# Single and paired changes in a minibinder against an Actinomycetes carboxymuconolactone decarboxylase-like protein

The target is a carboxymuconolactone decarboxylase-like domain-containing protein from Actinomycetes.

Target sequence: MTNPQRVNIGEQHPAAYKTLIALSSQVEEATTAAGLDPLLVELLRIRTSQINGCAFCLRMHTRDALKKGENPDRIAVLPAWAETGYFSETDRAALRLTEAITRVPDGHVSDEDFNAAAAVLTAEQVSAIAWLATVMNAFNRVAITSRYPVGS

Starting minibinder sequence: MSPSERKFQRLRAAILARVEEIKAAGKSKDPKAIRLLMHEIKYDGNPIPGITFERVDALKDEARARL

The predicted pose of the binder on its target:
Amino acid sequence: MTNPQRVNIGEQHPAAYKTLIALSSQVEEATTAAGLDPLLVELLRIRTSQINGCAFCLRMHTRDALKKGENPDRIAVLPAWAETGYFSETDRAALRLTEAITRVPDGHVSDEDFNAAAAVLTAEQVSAIAWLATVMNAFNRVAITSRYPVGS
Amino acid sequence: MSPSERKFQRLRAAILARVEEIKAAGKSKDPKAIRLLMHEIKYDGNPIPGITFERVDALKDEARARL
Repeated sequence: MTNPQRVNIGEQHPAAYKTLIALSSQVEEATTAAGLDPLLVELLRIRTSQINGCAFCLRMHTRDALKKGENPDRIAVLPAWAETGYFSETDRAALRLTEAITRVPDGHVSDEDFNAAAAVLTAEQVSAIAWLATVMNAFNRVAITSRYPVGS
Repeated sequence: MSPSERKFQRLRAAILARVEEIKAAGKSKDPKAIRLLMHEIKYDGNPIPGITFERVDALKDEARARL
């Protein structure tokens, strides 16, 4: 079975891709300013990538999380985060908001999901997480559309 | 040299030029400049077919060392 070759849309429009990278850097700065744990930030990137099915982004951000000292068990159960005690109240609020934003065509960001997250997170944290999810969804789409390789 | 290796060497050259620009601007310790540089290395380097994540990480280390 041959994989179809696709245009790499980041390489086709390098100025647009560079702007996305710069936005991602600013958004990461906002997560730091909001006091969010860098391990949580990587988990949110992984969860977004799991929902969207982006193999390239999954491999990259899983590796990043492990290099930062993340427990591989926490990554393994991440799709079922609600069922375990592995995730703090802050983690759970961030994950809930991230999932709602990622699945926006299915249910928007409902008042229930938003208010549950906002009851735990500061406004600064809510805003930073929403931007992080938005940017990560954009990277997922670039990688998926372009069929970014996962390595062999 | 393979096409992927050429692409990686072009990235490395561009990153080292960016390091010199950051130094000339007096921003070697500016966390915003460093974060952007690391994001550029990560998101331009990791998609290159056949280039390992370890080589991209080594480029990050080289860039940091030269700042």

All structures and binding effects here are computed by a model that scores predicted interfaces; none is measured.

## p.Arg18Leu

The change p.Arg18Leu, in binder helix 1, is predicted to destabilize the complex greatly relative to the starting design. Arg18 lies near target Lys18, so removing its positive charge might be expected to relieve repulsion. With leucine, however, the model cannot place the binder reliably, leaving no contacts to explain the loss. Arg18 stays.

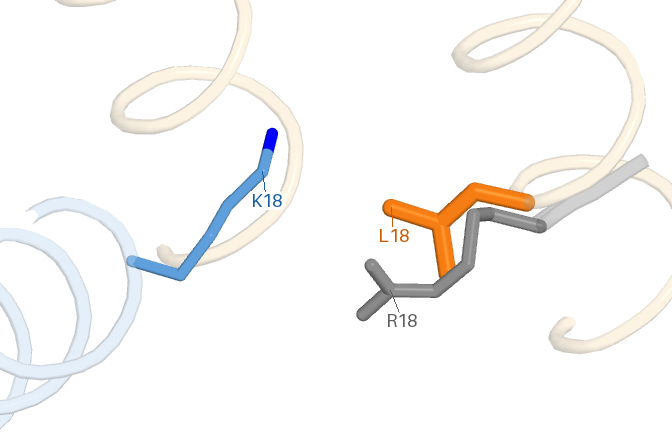
Binder change p.Arg18Leu, with the old side chain in gray, the new one in orange and target Lys18 in blue. Here and below, any dashes link polar atoms that lie close in one sampled model; a bond that most other predictions lack is treated as absent in the text.

## p.Lys32Ser

In binder helix 2, p.Lys32Ser is predicted to be advantageous. Lysine rests against target Glu29 and forms a salt bridge with it, whereas serine makes a hydrogen bond to the same residue. Nearby, binder Arg35 gains a salt bridge to target Glu28. A short polar side chain may satisfy Glu29 while leaving the arginine more room. This variant becomes the best design so far.

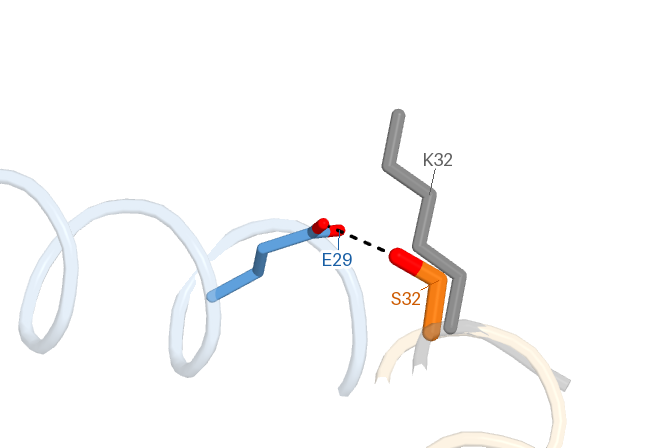
Binder change p.Lys32Ser beside target Glu29.

## p.Asn46Tyr and p.Asp57Glu

Combining p.Asn46Tyr in helix 2 with p.Asp57Glu in helix 3 is predicted to be tolerated, about level with the best design so far. Tyrosine keeps the asparagine's contact with target Met60 and adds Phe56, but binder Phe53 loses its packing against target Arg59 and Met60. Asp57 pairs with target Arg63 and Lys67; the longer glutamate keeps only Lys67 and approaches the target's like-charged Asp64. Gains and losses may cancel, and neither change is kept.

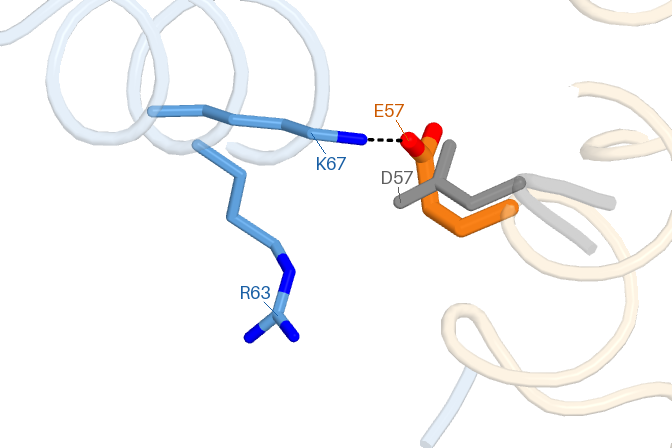
Binder change p.Asp57Glu with target Arg63 and Lys67.

## p.Tyr43Asn

The variant carrying p.Tyr43Asn in helix 2 is far inferior by the score. Tyr43 nestles against target Ile21, Met60 and Phe139 and has a backbone hydrogen bond with target Tyr17. Asparagine preserves all of these except Met60, while binder Arg35 loses its bridge to target Glu28. A small polar amide probably fills this hydrophobic site less well than an aromatic ring. Tyr43 is retained.

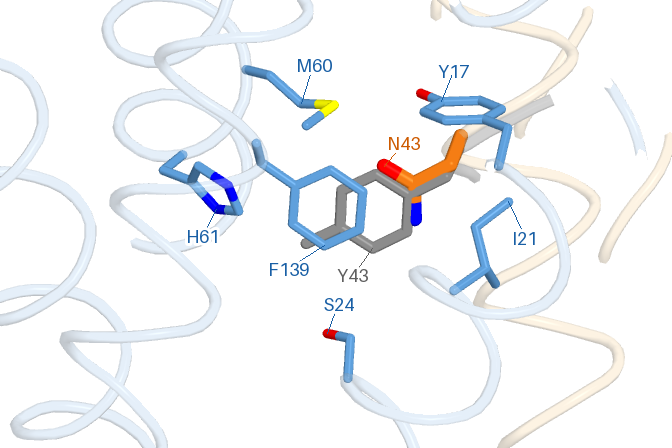
Binder change p.Tyr43Asn among target Tyr17, Ile21, Met60 and Phe139.

## p.Lys7Ile

On helix 1, p.Lys7Ile is predicted to be severely damaging. Lys7 forms a salt bridge with target Glu11, and isoleucine makes no lasting contact with the target. The size of the loss suggests that this charge pair matters and that a hydrophobic side chain has nothing to offer in its place. The change is dropped.

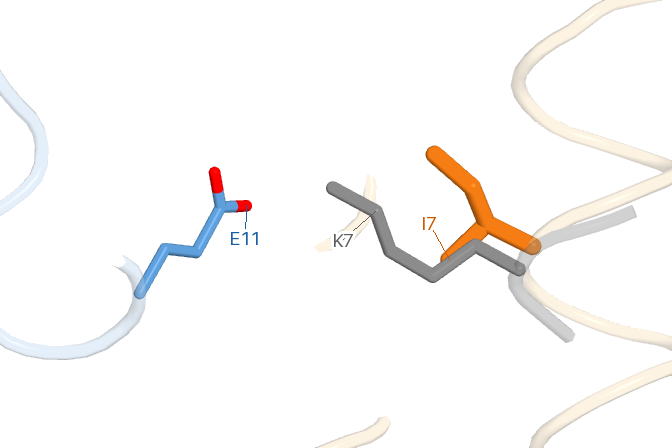
Binder change p.Lys7Ile near target Glu11.

## p.Ala17Arg and p.Gly45Ala

Together, p.Ala17Arg in helix 1 and p.Gly45Ala in helix 2 are predicted to stabilize the complex. Neither position touches the target consistently, before or after. Elsewhere, binder Lys42 gains a salt bridge to target Glu42, and binder Glu54 loses one to target Arg63, so the contacts offer no clear explanation. Alanine favors a helix more than glycine does and may steady helix 2, but neither change can be credited alone. Both are carried forward alongside Ser32.

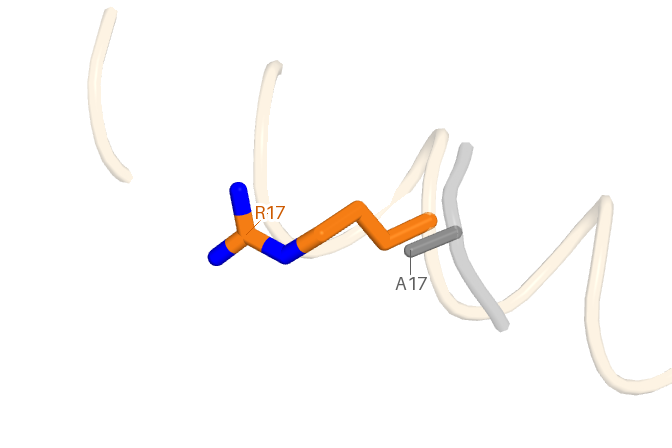
Binder change p.Ala17Arg, with no target residue close enough to be drawn.

## p.Leu36Ile

The helix 2 change p.Leu36Ile is predicted to destabilize the complex sharply. Leucine lies against target Ala22 and Ser25, with a backbone hydrogen bond to Ser25; isoleucine keeps only the Ser25 packing. Binder His39 also loses target Ser24, and binder Arg35 its bridge to target Glu28, although binder Tyr43 gains packing with target Tyr17. Isoleucine branches closer to the backbone, which may disturb the fit between the helices. Leu36 remains.

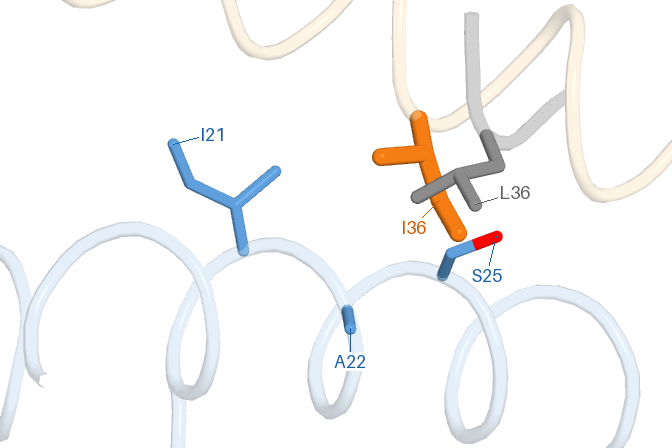
Binder change p.Leu36Ile facing target Ile21, Ala22 and Ser25.

## p.Tyr43Ile

With p.Tyr43Ile, the variant is far inferior by the score to the best design so far. Where tyrosine spans target Ile21, Met60 and Phe139, isoleucine yields no trustworthy bound arrangement. Hydrophobic character alone seems insufficient at this helix 2 position, which may need the ring's reach and shape. The variant is set aside.

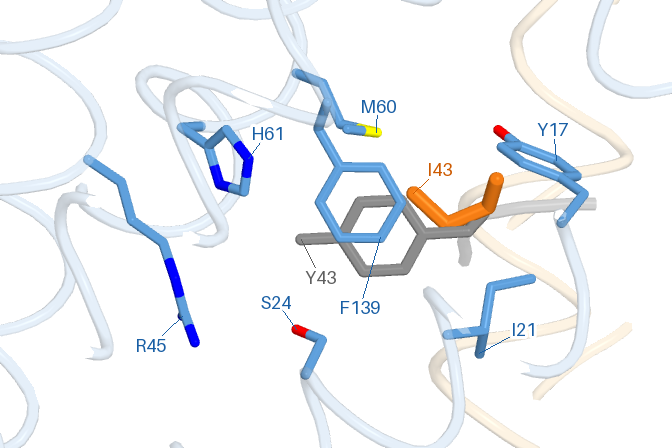
Binder change p.Tyr43Ile with surrounding target residues, including Tyr17, Ile21, Met60 and Phe139.

## p.Asn46Lys

Introducing p.Asn46Lys at the end of helix 2 is predicted to be highly damaging. In the best design so far, Asn46 touches target Phe56 and Met60. Lysine gives up Phe56 and forms a salt bridge with target Asp64. Meanwhile, the bridges from binder Lys42 to target Glu42 and from binder Asp57 to target Arg63 disappear. The added charge may upset the surrounding network more than its own pairing helps, and it is not kept.

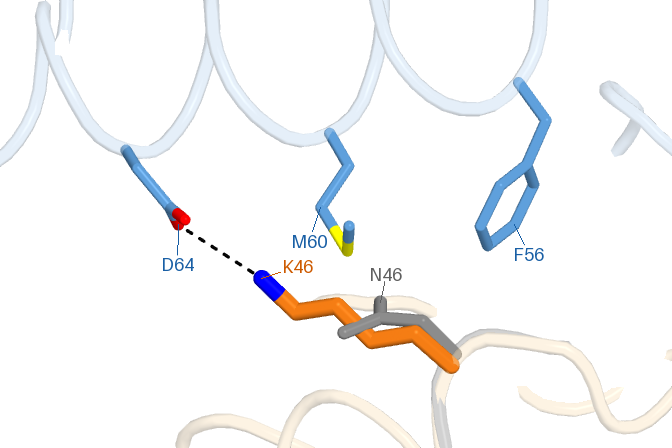
Binder change p.Asn46Lys beside target Phe56, Met60 and Asp64.

## p.Pro47Tyr

In the loop after helix 2, p.Pro47Tyr is predicted to destabilize the complex strongly. Proline sits against target Phe56 and Tyr148. Tyrosine keeps Tyr148 and reaches target Asn8, Glu11 and Tyr17, but leaves Phe56, and binder Lys42 loses its bridge to target Glu42. Proline's rigidity and fit may be worth more than these wider contacts. Pro47 stays.

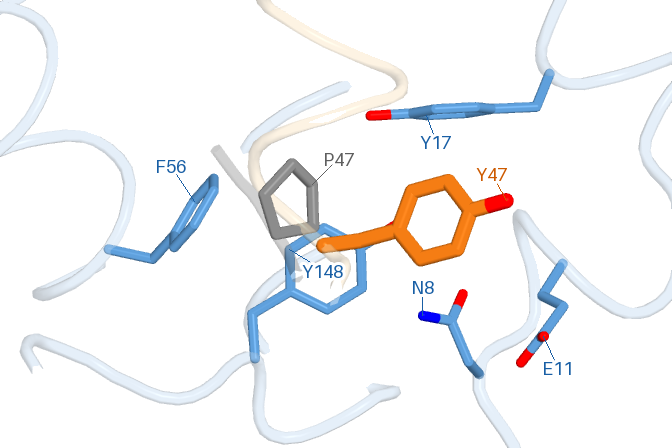
Binder change p.Pro47Tyr among target Asn8, Glu11, Tyr17, Phe56 and Tyr148.

## p.Glu40Tyr

By the score, p.Glu40Tyr in helix 2 is inferior. Glutamate only grazes target Ile21, while tyrosine packs against both Ile21 and target Lys18. The bridge from binder Lys42 to target Glu42 is again absent. The added packing does not explain the decline, though removing a negative charge near target Lys18 might contribute. Glu40 is retained.

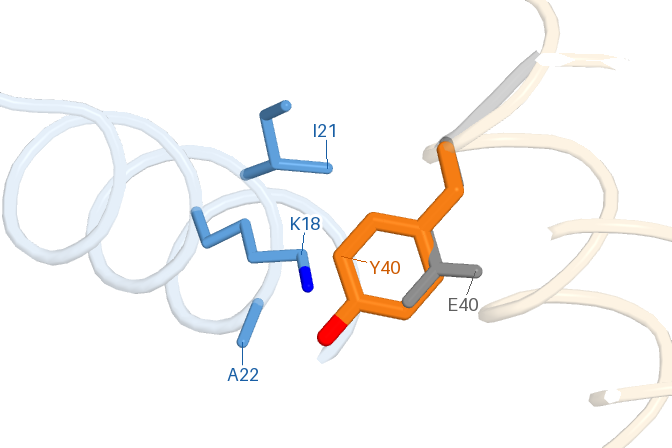
Binder change p.Glu40Tyr near target Lys18, Ile21 and Ala22.

## p.Lys42Ile and p.Asn46Ser

The helix 2 pair p.Lys42Ile and p.Asn46Ser is predicted to be very damaging. Although close to target Arg45, Lys42 forms salt bridges with target Glu42 and Asp64, hydrogen-bonds to His61 and leans on Met60. Isoleucine retains only Met60. At binder position 46, serine keeps target Phe56 but loses Met60. Removing the lysine's polar contacts is a plausible cause, but the two effects cannot be separated. Neither change is adopted.

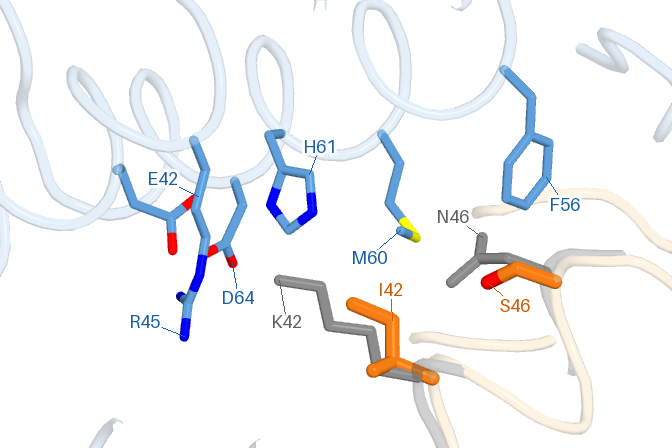
Binder changes p.Lys42Ile and p.Asn46Ser with target Glu42, Arg45, Phe56, Met60, His61 and Asp64.

## p.Tyr43Val

The change p.Tyr43Val is predicted to destabilize the complex severely. Tyrosine's packing against target Ile21, Met60 and Phe139 gives way to a binder whose placement is uncertain. Valine, isoleucine and asparagine differ in polarity, but all are smaller than tyrosine and lack its ring, which suggests that the site prefers a large aromatic group. Tyr43 remains.

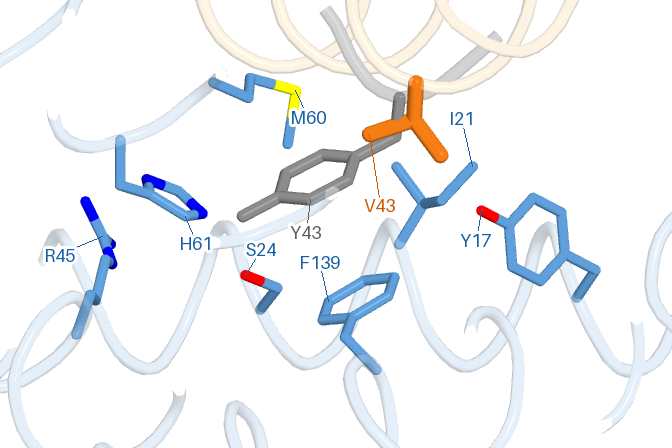
Binder change p.Tyr43Val at the target site that includes Tyr17, Ile21, Met60 and Phe139.

## p.Asn46Trp

At the end of helix 2, p.Asn46Trp is predicted to be tolerated, with essentially no net effect. Tryptophan keeps target Phe56 and Met60 and adds Arg59 and Arg63, while binder Ile51 gains a backbone hydrogen bond with target Arg59. Binder Arg18 also no longer sits close to target Lys18. However, binder Phe53 loses target Arg59 and Met60, as in the variant containing Tyr46. The two rings may compete for one surface. Asn46 stays.

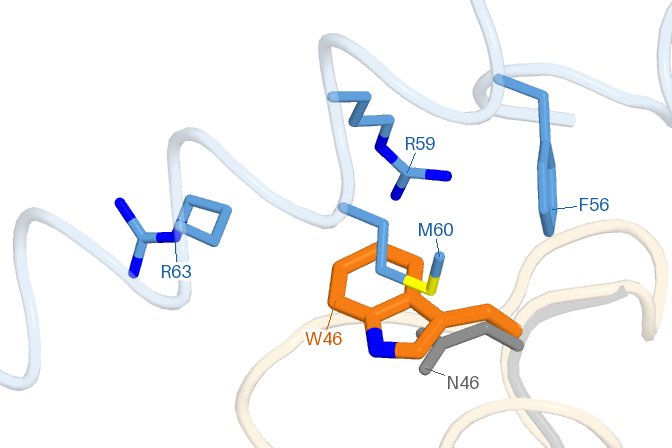
Binder change p.Asn46Trp against target Phe56, Arg59, Met60 and Arg63.

## p.Arg35Phe

Making p.Arg35Phe in helix 2 gives a variant that is far inferior by the score. Arginine stretches along target Ser25, Glu28 and Glu29 and forms a salt bridge with Glu28; phenylalanine touches only Glu29. Binder His39 loses its hydrogen bond to target Ser24, and binder Lys42 its bridge to target Glu42, though binder Leu36 picks up target Ile21. An uncharged ring appears poorly suited to this acidic patch, and the change is discarded.

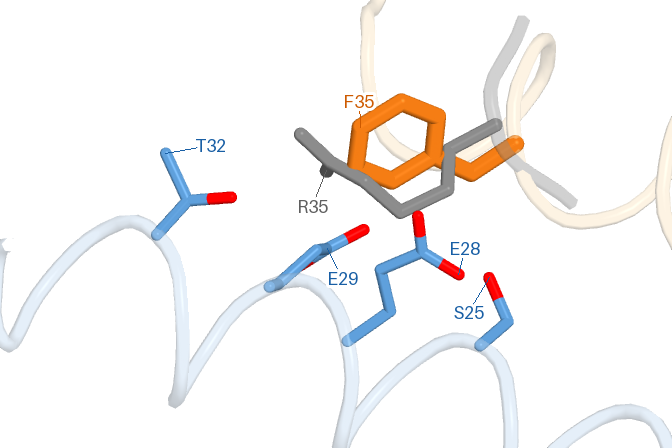
Binder change p.Arg35Phe facing target Ser25, Glu28, Glu29 and Thr32.

## p.Phe53Ala

In helix 3, p.Phe53Ala is predicted to be damaging. Phenylalanine covers target Arg59, Met60 and Arg63, whereas alanine reaches only Arg63. New packing of binder Tyr43 with target His61, and of binder Asp57 with target Lys67, apparently does not compensate. Unlike the tolerated variants that lose the same Phe53 contacts, this one has no ring at position 46 to take over. Phe53 is kept.

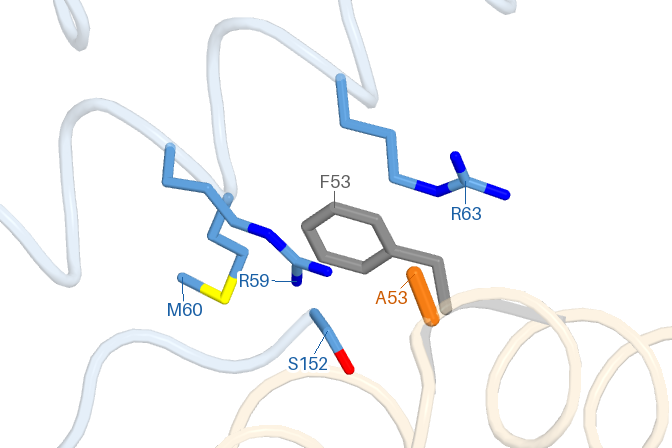
Binder change p.Phe53Ala beside target Arg59, Met60 and Arg63.

## p.Arg35Ala

The change p.Arg35Ala is predicted to destabilize the complex. Alanine merely brushes target Ser25, giving up the arginine's packing and its salt bridge to target Glu28. Binder Leu36 also loses its hold on target Ser25, and binder His39 its hydrogen bond to target Ser24. The penalty is smaller than with phenylalanine, so a gap here may cost less than mismatched bulk. Arg35 remains.

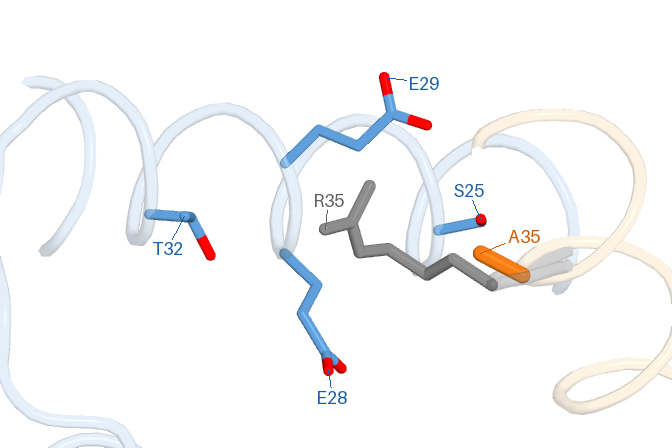
Binder change p.Arg35Ala with target Ser25, Glu28, Glu29 and Thr32.

## p.Asp44Leu

With p.Asp44Leu in helix 2, the variant is superior by the score. Aspartate makes only glancing contact with target Tyr17 and Ile21, while leucine packs against both, probably extending the hydrophobic patch around binder Tyr43. Binder Glu54 regains its salt bridge to target Arg63. Binder Lys42 loses its bridge to target Glu42, which suggests that this loss alone does not explain the earlier setbacks. The change is carried forward.

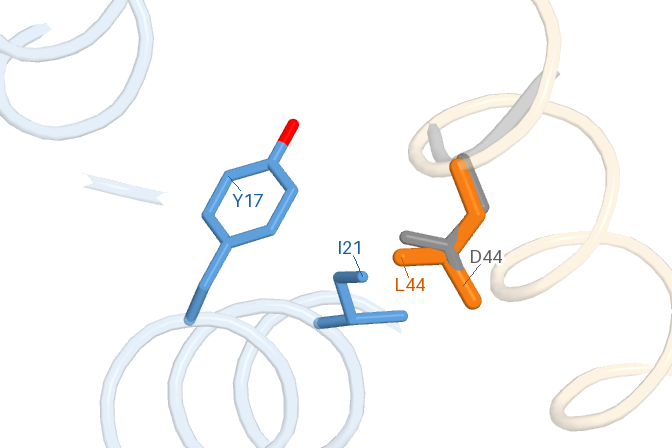
Binder change p.Asp44Leu against target Tyr17 and Ile21.

## The resulting design

The best design overall combines p.Ala17Arg, p.Lys32Ser, p.Asp44Leu and p.Gly45Ala. It is far superior to the starting design by the score, and its interface is predicted with confidence.

Final minibinder sequence: MSPSERKFQRLRAAILRRVEEIKAAGKSKDPSAIRLLMHEIKYLANPIPGITFERVDALKDEARARL

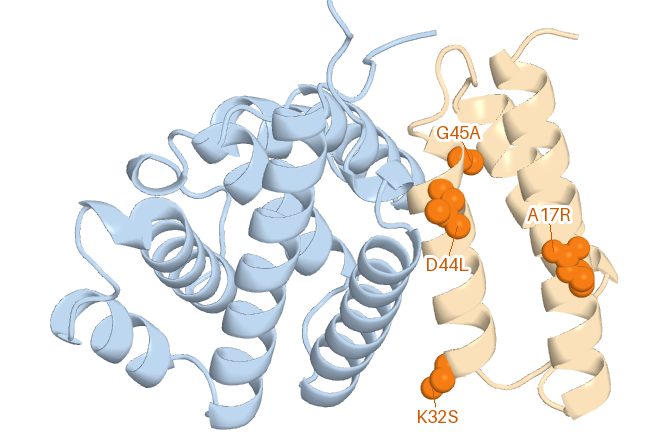
The whole final complex, with the target in pale blue, the binder in pale orange and side chains that differ from the start as orange spheres.

## What this target wants from a binder

The predictions favor an interface carried mainly by binder helix 2. Its hydrophobic center calls for a large aromatic at position 43, against target Ile21, Met60 and Phe139, with leucine at 44 covering target Tyr17 and Ile21. Leucine also suits position 36, where even its isomer fares poorly. Beyond the helix, the model prefers proline at 47 against target Phe56 and Tyr148, and phenylalanine at 53 over target Arg59, Met60 and Arg63.

Around that center, the predictions favor complementary polar groups: binder Lys7 for target Glu11, binder Arg35 for target Glu28 and Glu29, and a small hydrogen-bonding serine at 32. Binder His39 hydrogen-bonds to target Ser24 and Glu28, binder Lys42 pairs with target Asp64, and binder Glu54 and Asp57 meet the target's basic Arg63 and Lys67 patch, though none of these is changed alone. Binder Arg18 is worth keeping despite its like-charged neighbor, and Arg17 and Ala45 are supported only as a pair.

The predictions argue against shrinking the aromatics at 43 and 53, putting nonpolar residues at 7, 18 or 35, and placing lysine at 46 or tyrosine at 40 or 47. Large rings at 46 appear to trade one contact for another. New packing is favored where a hydrophobic side chain meets a hydrophobic surface and leaves the main anchors in place.